Substitutions in an antibody Fv modelled against YffB

A glutamate just past the end of a helix in YffB, a protein from Alphaproteobacteria, lay where the heavy and light chains of the starting antibody Fv met their target. All structures and binding outcomes described here were computed, and none was measured.

Target sequence: MVTLYGIKNCDTMKKAWSWLDAHEISYTFHDYRVSGIDKPKLEAWCRELGWEKVLNKGSTTFRELPEADRQGLDEKKAIALMLAQPTMIKRPVLDLGDRRILAFKPDVYAAAFSRAR

Starting design: VH: QVQLVQSGAEVKKPGSSVKVSCKASGYDFDLPVLHWVRQAPGQGLEWMGIILVIIDEIYYNQRFKGRVTITADESTSTAYMELSSLRSEDTAVYYCARHENGKTYIEYWGQGTLVTVSS VL: DIVMTQTPLSLSVTPGQPASISCRSSQSLVNVLGETLLHWYLQKPGQSPQLLIYKVSNRFSGVPDRFSGSGSGTDFTLKISRVEAEDVGVYYCMQVLDFPRTFGQGTKLEIK

Binder residues carry the prefix H: (heavy) or L: (light), target residues carry none, and numbering is sequential along each chain. At the start, the heavy chain covered the helix from K14 to H23, while the light chain reached H23, S26, V2, F113 and R115. Both touched the glutamate, E24.

Round 1 combined H:E57A, L:L33I and L:V96N. H:E57 had grazed W19 and P106, L:L33 had rested on V2, and L:V96 on E24. Predicted binding deteriorated sharply, and the starting design remained the running best. The variant could not be placed reliably, so its contacts offered no explanation.

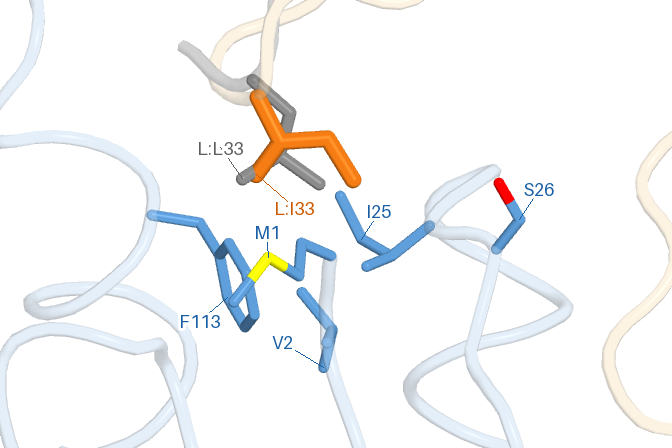
L:L33I is shown near V2, I25 and F113, with the old side chain gray, the new one orange and target residues blue. Dashes in these pictures mark polar contacts in a single prediction; the description keeps to bonds found in a majority of the models.

Round 2 tested H:D30E, lengthening a CDR-H1 acid that formed a salt bridge with K14. The substitution impaired modelled binding and was dropped. No dependable pose emerged, but the extra methylene may have positioned the charge poorly in the loop as it then stood.

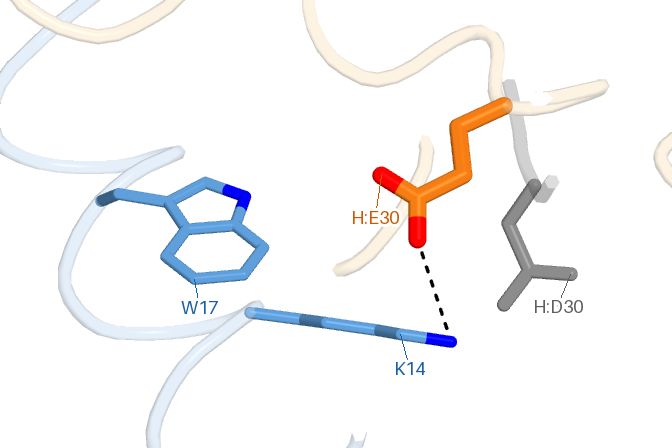
H:D30E is shown beside K14 and W17.

Round 3 made H:V33E, where the CDR-H1 valine lay against S18 and A22 on the helix. The prediction judged this highly detrimental. Although the pose was uncertain, a carboxylate would plausibly be costly against the methyl group of A22 and near the acidic D21.

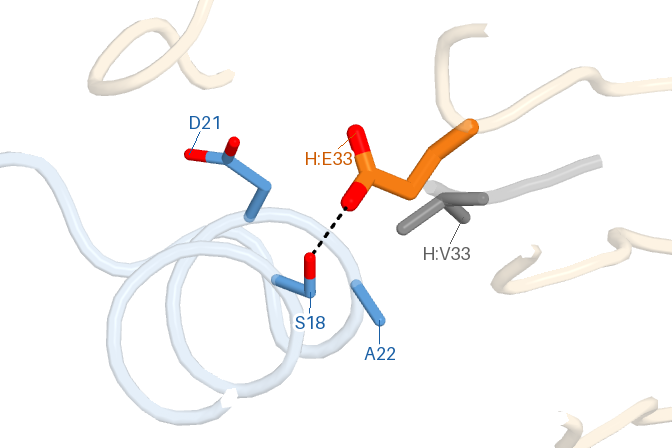
H:V33E is shown with S18, D21 and A22.

Round 4 brought together H:E57L, at the fringe of W19 and P106, L:L33R, at the contact with V2, and L:F99Y, whose CDR-L3 ring leaned on H23. The computed association was far weaker than in the running best. No trustworthy pose resulted. Arginine may have suited the nonpolar V2 poorly, but its effect was not isolated.

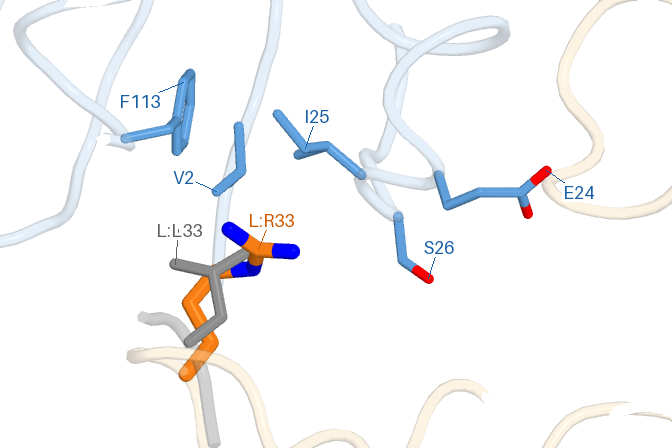
L:L33R is shown near V2, E24 and F113.

Round 5 introduced H:P32E, H:V33I and H:Y59L. The proline had skimmed S18, the valine had met S18 and A22, and the CDR-H2 tyrosine had lain against H23. Predicted binding remained comparable, and the set was not kept. H:I33 additionally reached D21 and H:L31 met K14, while H:E32 and H:L59 made no lasting contact and H:I50 left A22. Gains and losses may have cancelled.

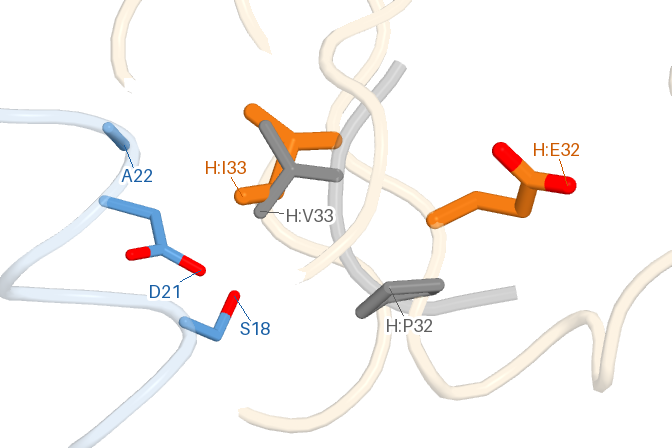
H:V33I and H:P32E are shown with S18, D21 and A22.

Round 6 paired H:V33Y, over S18 and A22, with L:N31R, at a CDR-L1 asparagine that brushed E24 and R115. Together they severely impaired modelled binding, leaving no reliable pose. Tyrosine may have been too bulky against the helix, though the arginine could equally have been responsible.

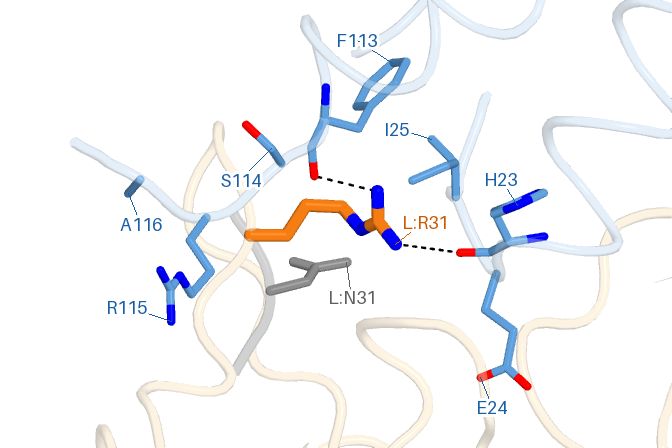
L:N31R is shown near E24, F113 and R115.

Round 7 paired H:V33I, at the same helix contact, with L:L37N, replacing a CDR-L1 leucine that rested on E24. The computed verdict was beneficial, and the variant became the running best. H:I33 spanned S18, D21 and A22, while L:N37 only grazed H23 and E24. L:H39 gained a hydrogen bond to E24, and L:K55 moved its hydrogen bond from S26 to the E24 backbone. Fuller helix packing and a more polar setting for E24 may both have helped.

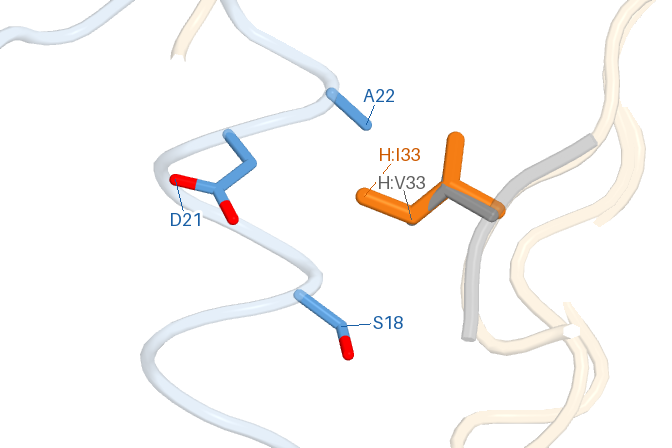
H:V33I is shown against S18, D21 and A22.

Round 8 made H:P32L alone, at the CDR-H1 proline that skimmed S18. The predicted association was far stronger than in the running best, and the leucine was carried forward. It had no persistent contact itself, but H:D28 gained a salt bridge to K14, H:L31 settled against K14, and L:N31 formed a backbone hydrogen bond with R115. The benefit was probably indirect, through a reshaped loop. Losing proline may not have been the whole reason, since the set containing H:P32E had brought no net gain.

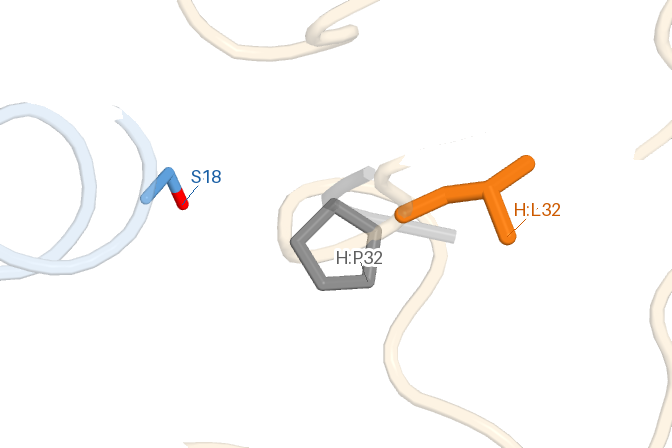
H:P32L is shown beside S18.

Round 9 combined H:L31F, L:V30I and L:K55I. H:L31 had lain against K14 and W17, L:V30 had brushed R115, and L:K55 in CDR-L2 had held E24 by a salt bridge and a hydrogen bond to its backbone. Modelled binding deteriorated greatly. H:F31 and L:I30 kept the same partners, but L:I55 merely grazed S26, and the hydrogen bonds from L:N31 to R115 and from L:E35 to the S26 backbone disappeared. Loss of this polar network was the likeliest cause.

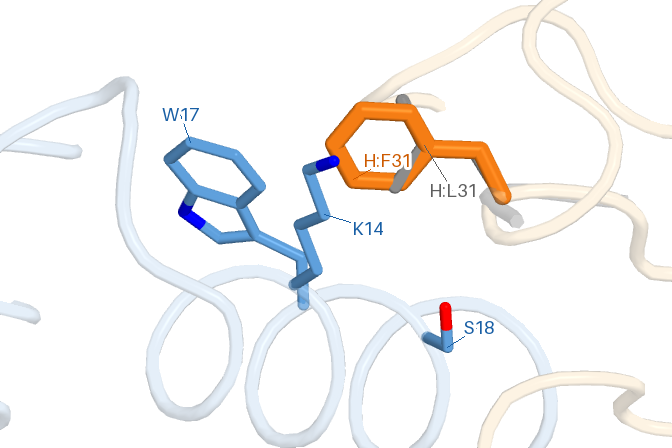
H:L31F is shown with K14, W17 and S18.

Round 10 introduced L:N37E, at the edge of H23 and E24, and L:V96H, where the CDR-L3 valine supported E24. The pair was predicted to impair binding severely, and the pose was unresolved. An added acid could have repelled E24, and histidine could have crowded it.

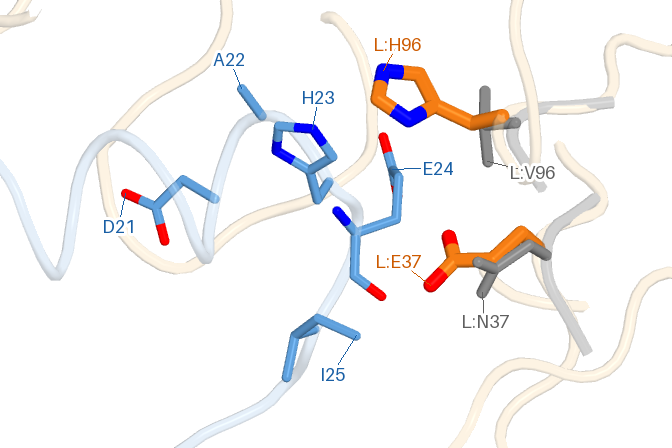
L:V96H and L:N37E are shown near H23 and E24, with the variant laid onto the earlier design's pose.

Round 11 made H:T104D and L:R101Y. The CDR-H3 threonine had touched D21 and E24, and the CDR-L3 arginine had hydrogen bonded to the A22 backbone. The prediction rated the variant detrimental. L:Y101 preserved that bond, while H:D104 bonded to S26 but brought its negative charge close to E24. H:H99 engaged D21 and H:E57 met P106, whereas H:I33 left D21 and H:Y59 lost a hydrogen bond to H23. Repulsion from E24 may have helped outweigh the gains.

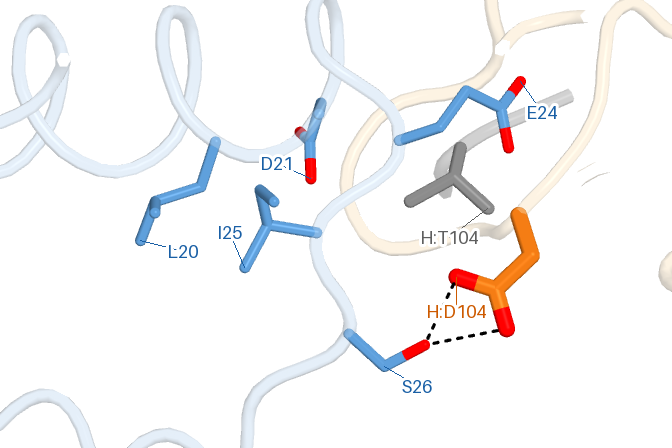
H:T104D is shown with D21, E24 and S26.

Round 12 combined H:D30E, H:Y105R in CDR-H3 and L:F60L in CDR-L2. None of the old residues contacted the target consistently at this stage. The computed association was stronger than in the running best, and all three were carried forward. H:E30 formed a salt bridge with K14 as H:D28 lost its own, despite lying near the acidic D11. H:R105 brushed E24, H:E57 met P106, and L:L60 made no lasting contact. Positive charge near E24 may have helped. Since H:D30E alone had been unfavorable in round 2, either the altered loop now accommodated it or its companions compensated.

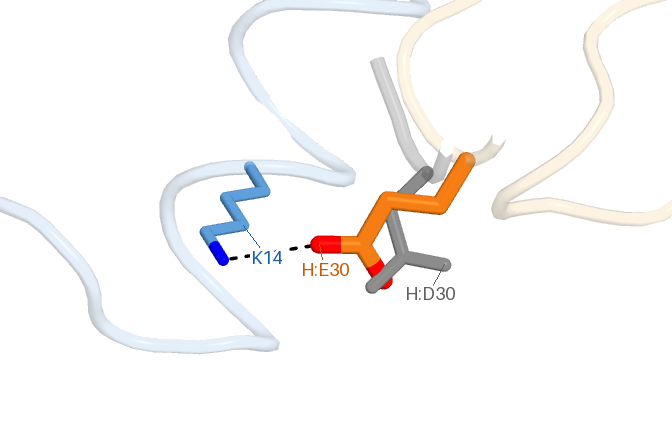
H:D30E is shown beside K14.

Round 13 tested L:L33F, at the CDR-L1 leucine lying on V2 and F113. Predicted binding remained comparable, and leucine stayed. The ring kept both partners and reached target residue L96, while L:K55 gained a salt bridge to E24 and L:E35 lost its packing against S26. The extra nonpolar surface apparently offered little net benefit.

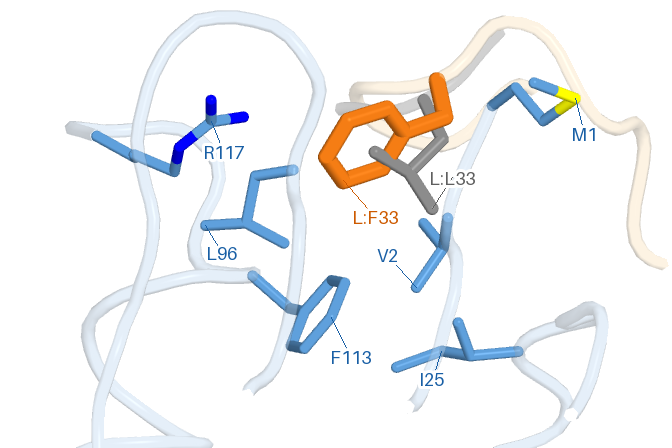
L:L33F is shown with target residues V2, L96 and F113.

Round 14 made H:H99A, truncating a CDR-H3 histidine in only light contact with D21, A22 and E24. The substitution greatly impaired modelled binding. Alanine no longer engaged the target, H:T104 left D21, and L:E35 lost its packing and backbone hydrogen bond at S26. Hydrogen bonds did appear from H:G102 to D21, H:T104 to E24 and L:K55 to S26. The histidine may have supported the surrounding loops, as its direct contacts hardly explained so large an effect.

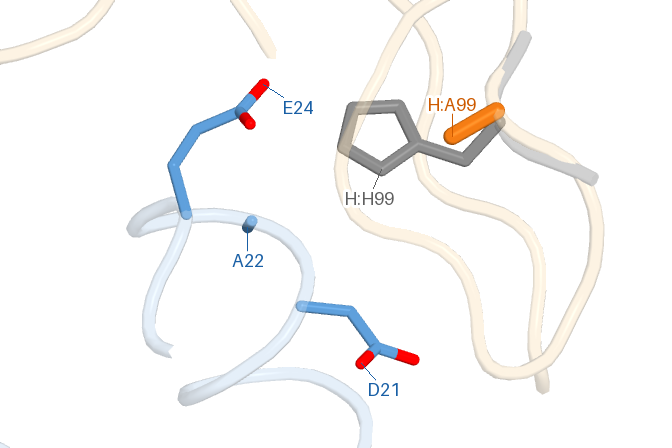
H:H99A is shown with D21, A22 and E24.

Round 15 made L:V32T, at a CDR-L1 valine resting on F113 and R115. The computed effect was inconsequential, and valine was retained. Threonine, similar in shape but more polar, kept R115 and lost F113, suggesting that this particular contact with F113 contributed little.

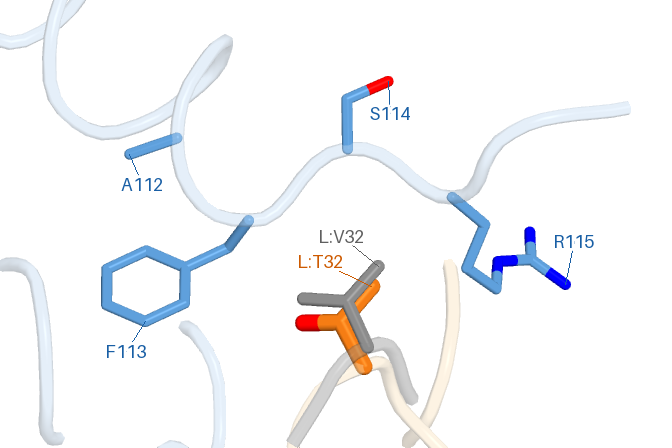
L:V32T is shown near F113 and R115.

Round 16 tested H:I33K, where isoleucine covered S18, D21 and A22. The predicted association was weaker than in the running best. Lysine kept those partners and added a salt bridge to D21, which also gained a hydrogen bond from the H:G102 backbone, while L:E35 lost packing at S26. The cost of stripping water from the charge probably exceeded what the bridge returned.

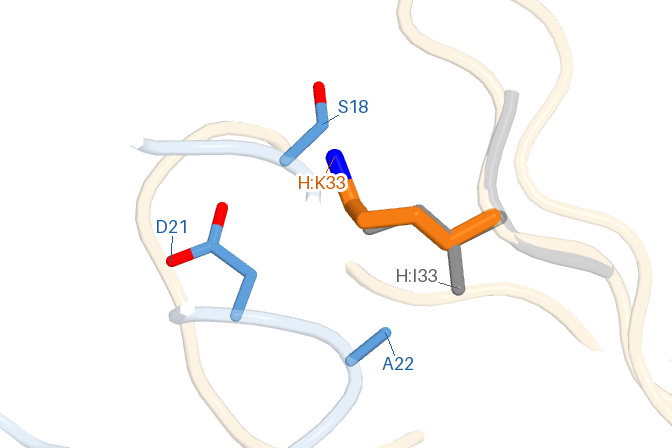
H:I33K is shown against S18, D21 and A22.

Round 17 made H:T104N, at the threonine touching D21 and E24. Modelled binding stayed about level, and the substitution was not kept. Asparagine retained E24 and hydrogen bonded to S26 and the I25 backbone. H:H99 engaged D21 and A22 more closely, while H:I33 left D21. The new hydrogen bonds may have done little more than replace bonds to water.

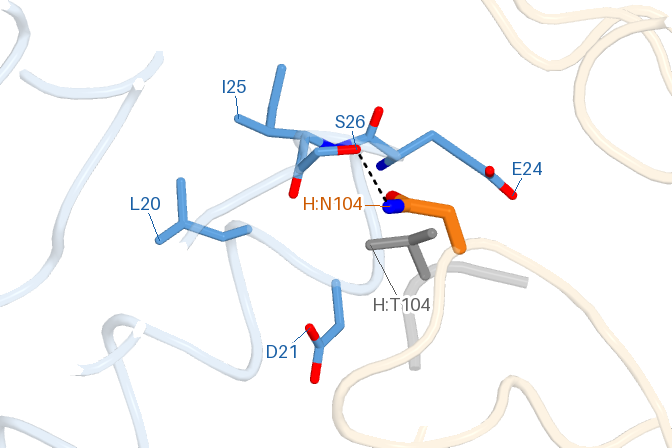
H:T104N is shown with E24, I25 and S26.

The best design overall came from round 12 and was predicted to bind far better than the start. It carried H:D30E, H:P32L, H:V33I, H:Y105R, L:L37N and L:F60L.

Final design: VH: QVQLVQSGAEVKKPGSSVKVSCKASGYDFELLILHWVRQAPGQGLEWMGIILVIIDEIYYNQRFKGRVTITADESTSTAYMELSSLRSEDTAVYYCARHENGKTRIEYWGQGTLVTVSS VL: DIVMTQTPLSLSVTPGQPASISCRSSQSLVNVLGETNLHWYLQKPGQSPQLLIYKVSNRLSGVPDRFSGSGSGTDFTLKISRVEAEDVGVYYCMQVLDFPRTFGQGTKLEIK

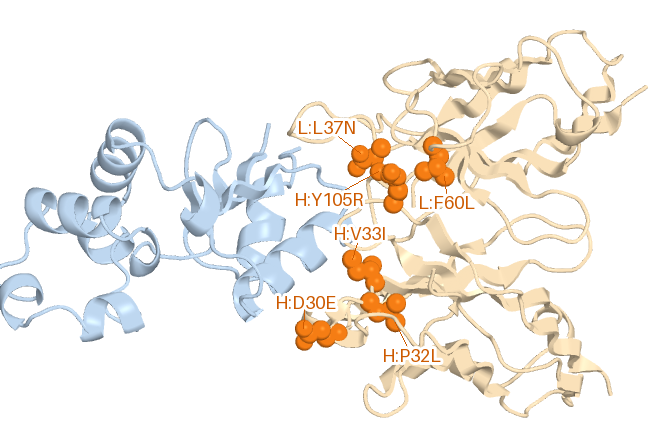
The whole final complex is shown with the target pale blue, the binder pale orange and side chains that differ from the start as orange spheres.

The predictions favored a largely nonpolar cover for the target helix. This meant a branched aliphatic residue at H:33 over S18 and A22, accompanied by H:L31, H:L52, H:I54 and H:I55, with a CDR-H1 acid within reach of K14 and the rings of H:Y59 and L:F99 against H23. Leucine in place of proline at H:32 gave the only gain traceable to a single substitution. Around E24, the favored designs offered hydrogen bonds from L:H39 and L:K55 and compact neutral side chains at L:37, L:96 and H:104, with L:E35 holding S26 and histidine retained at H:99. The edge at V2 and F113 accepted leucine or phenylalanine at L:33 and valine or threonine at L:32.

The predictions disfavored either charge at H:33, even with a salt bridge available, and the truncation of H:H99. On the weaker evidence of combined substitutions, they also argued against adding acids beside E24, removing L:K55, making L:96 polar, or placing a large ring at H:33.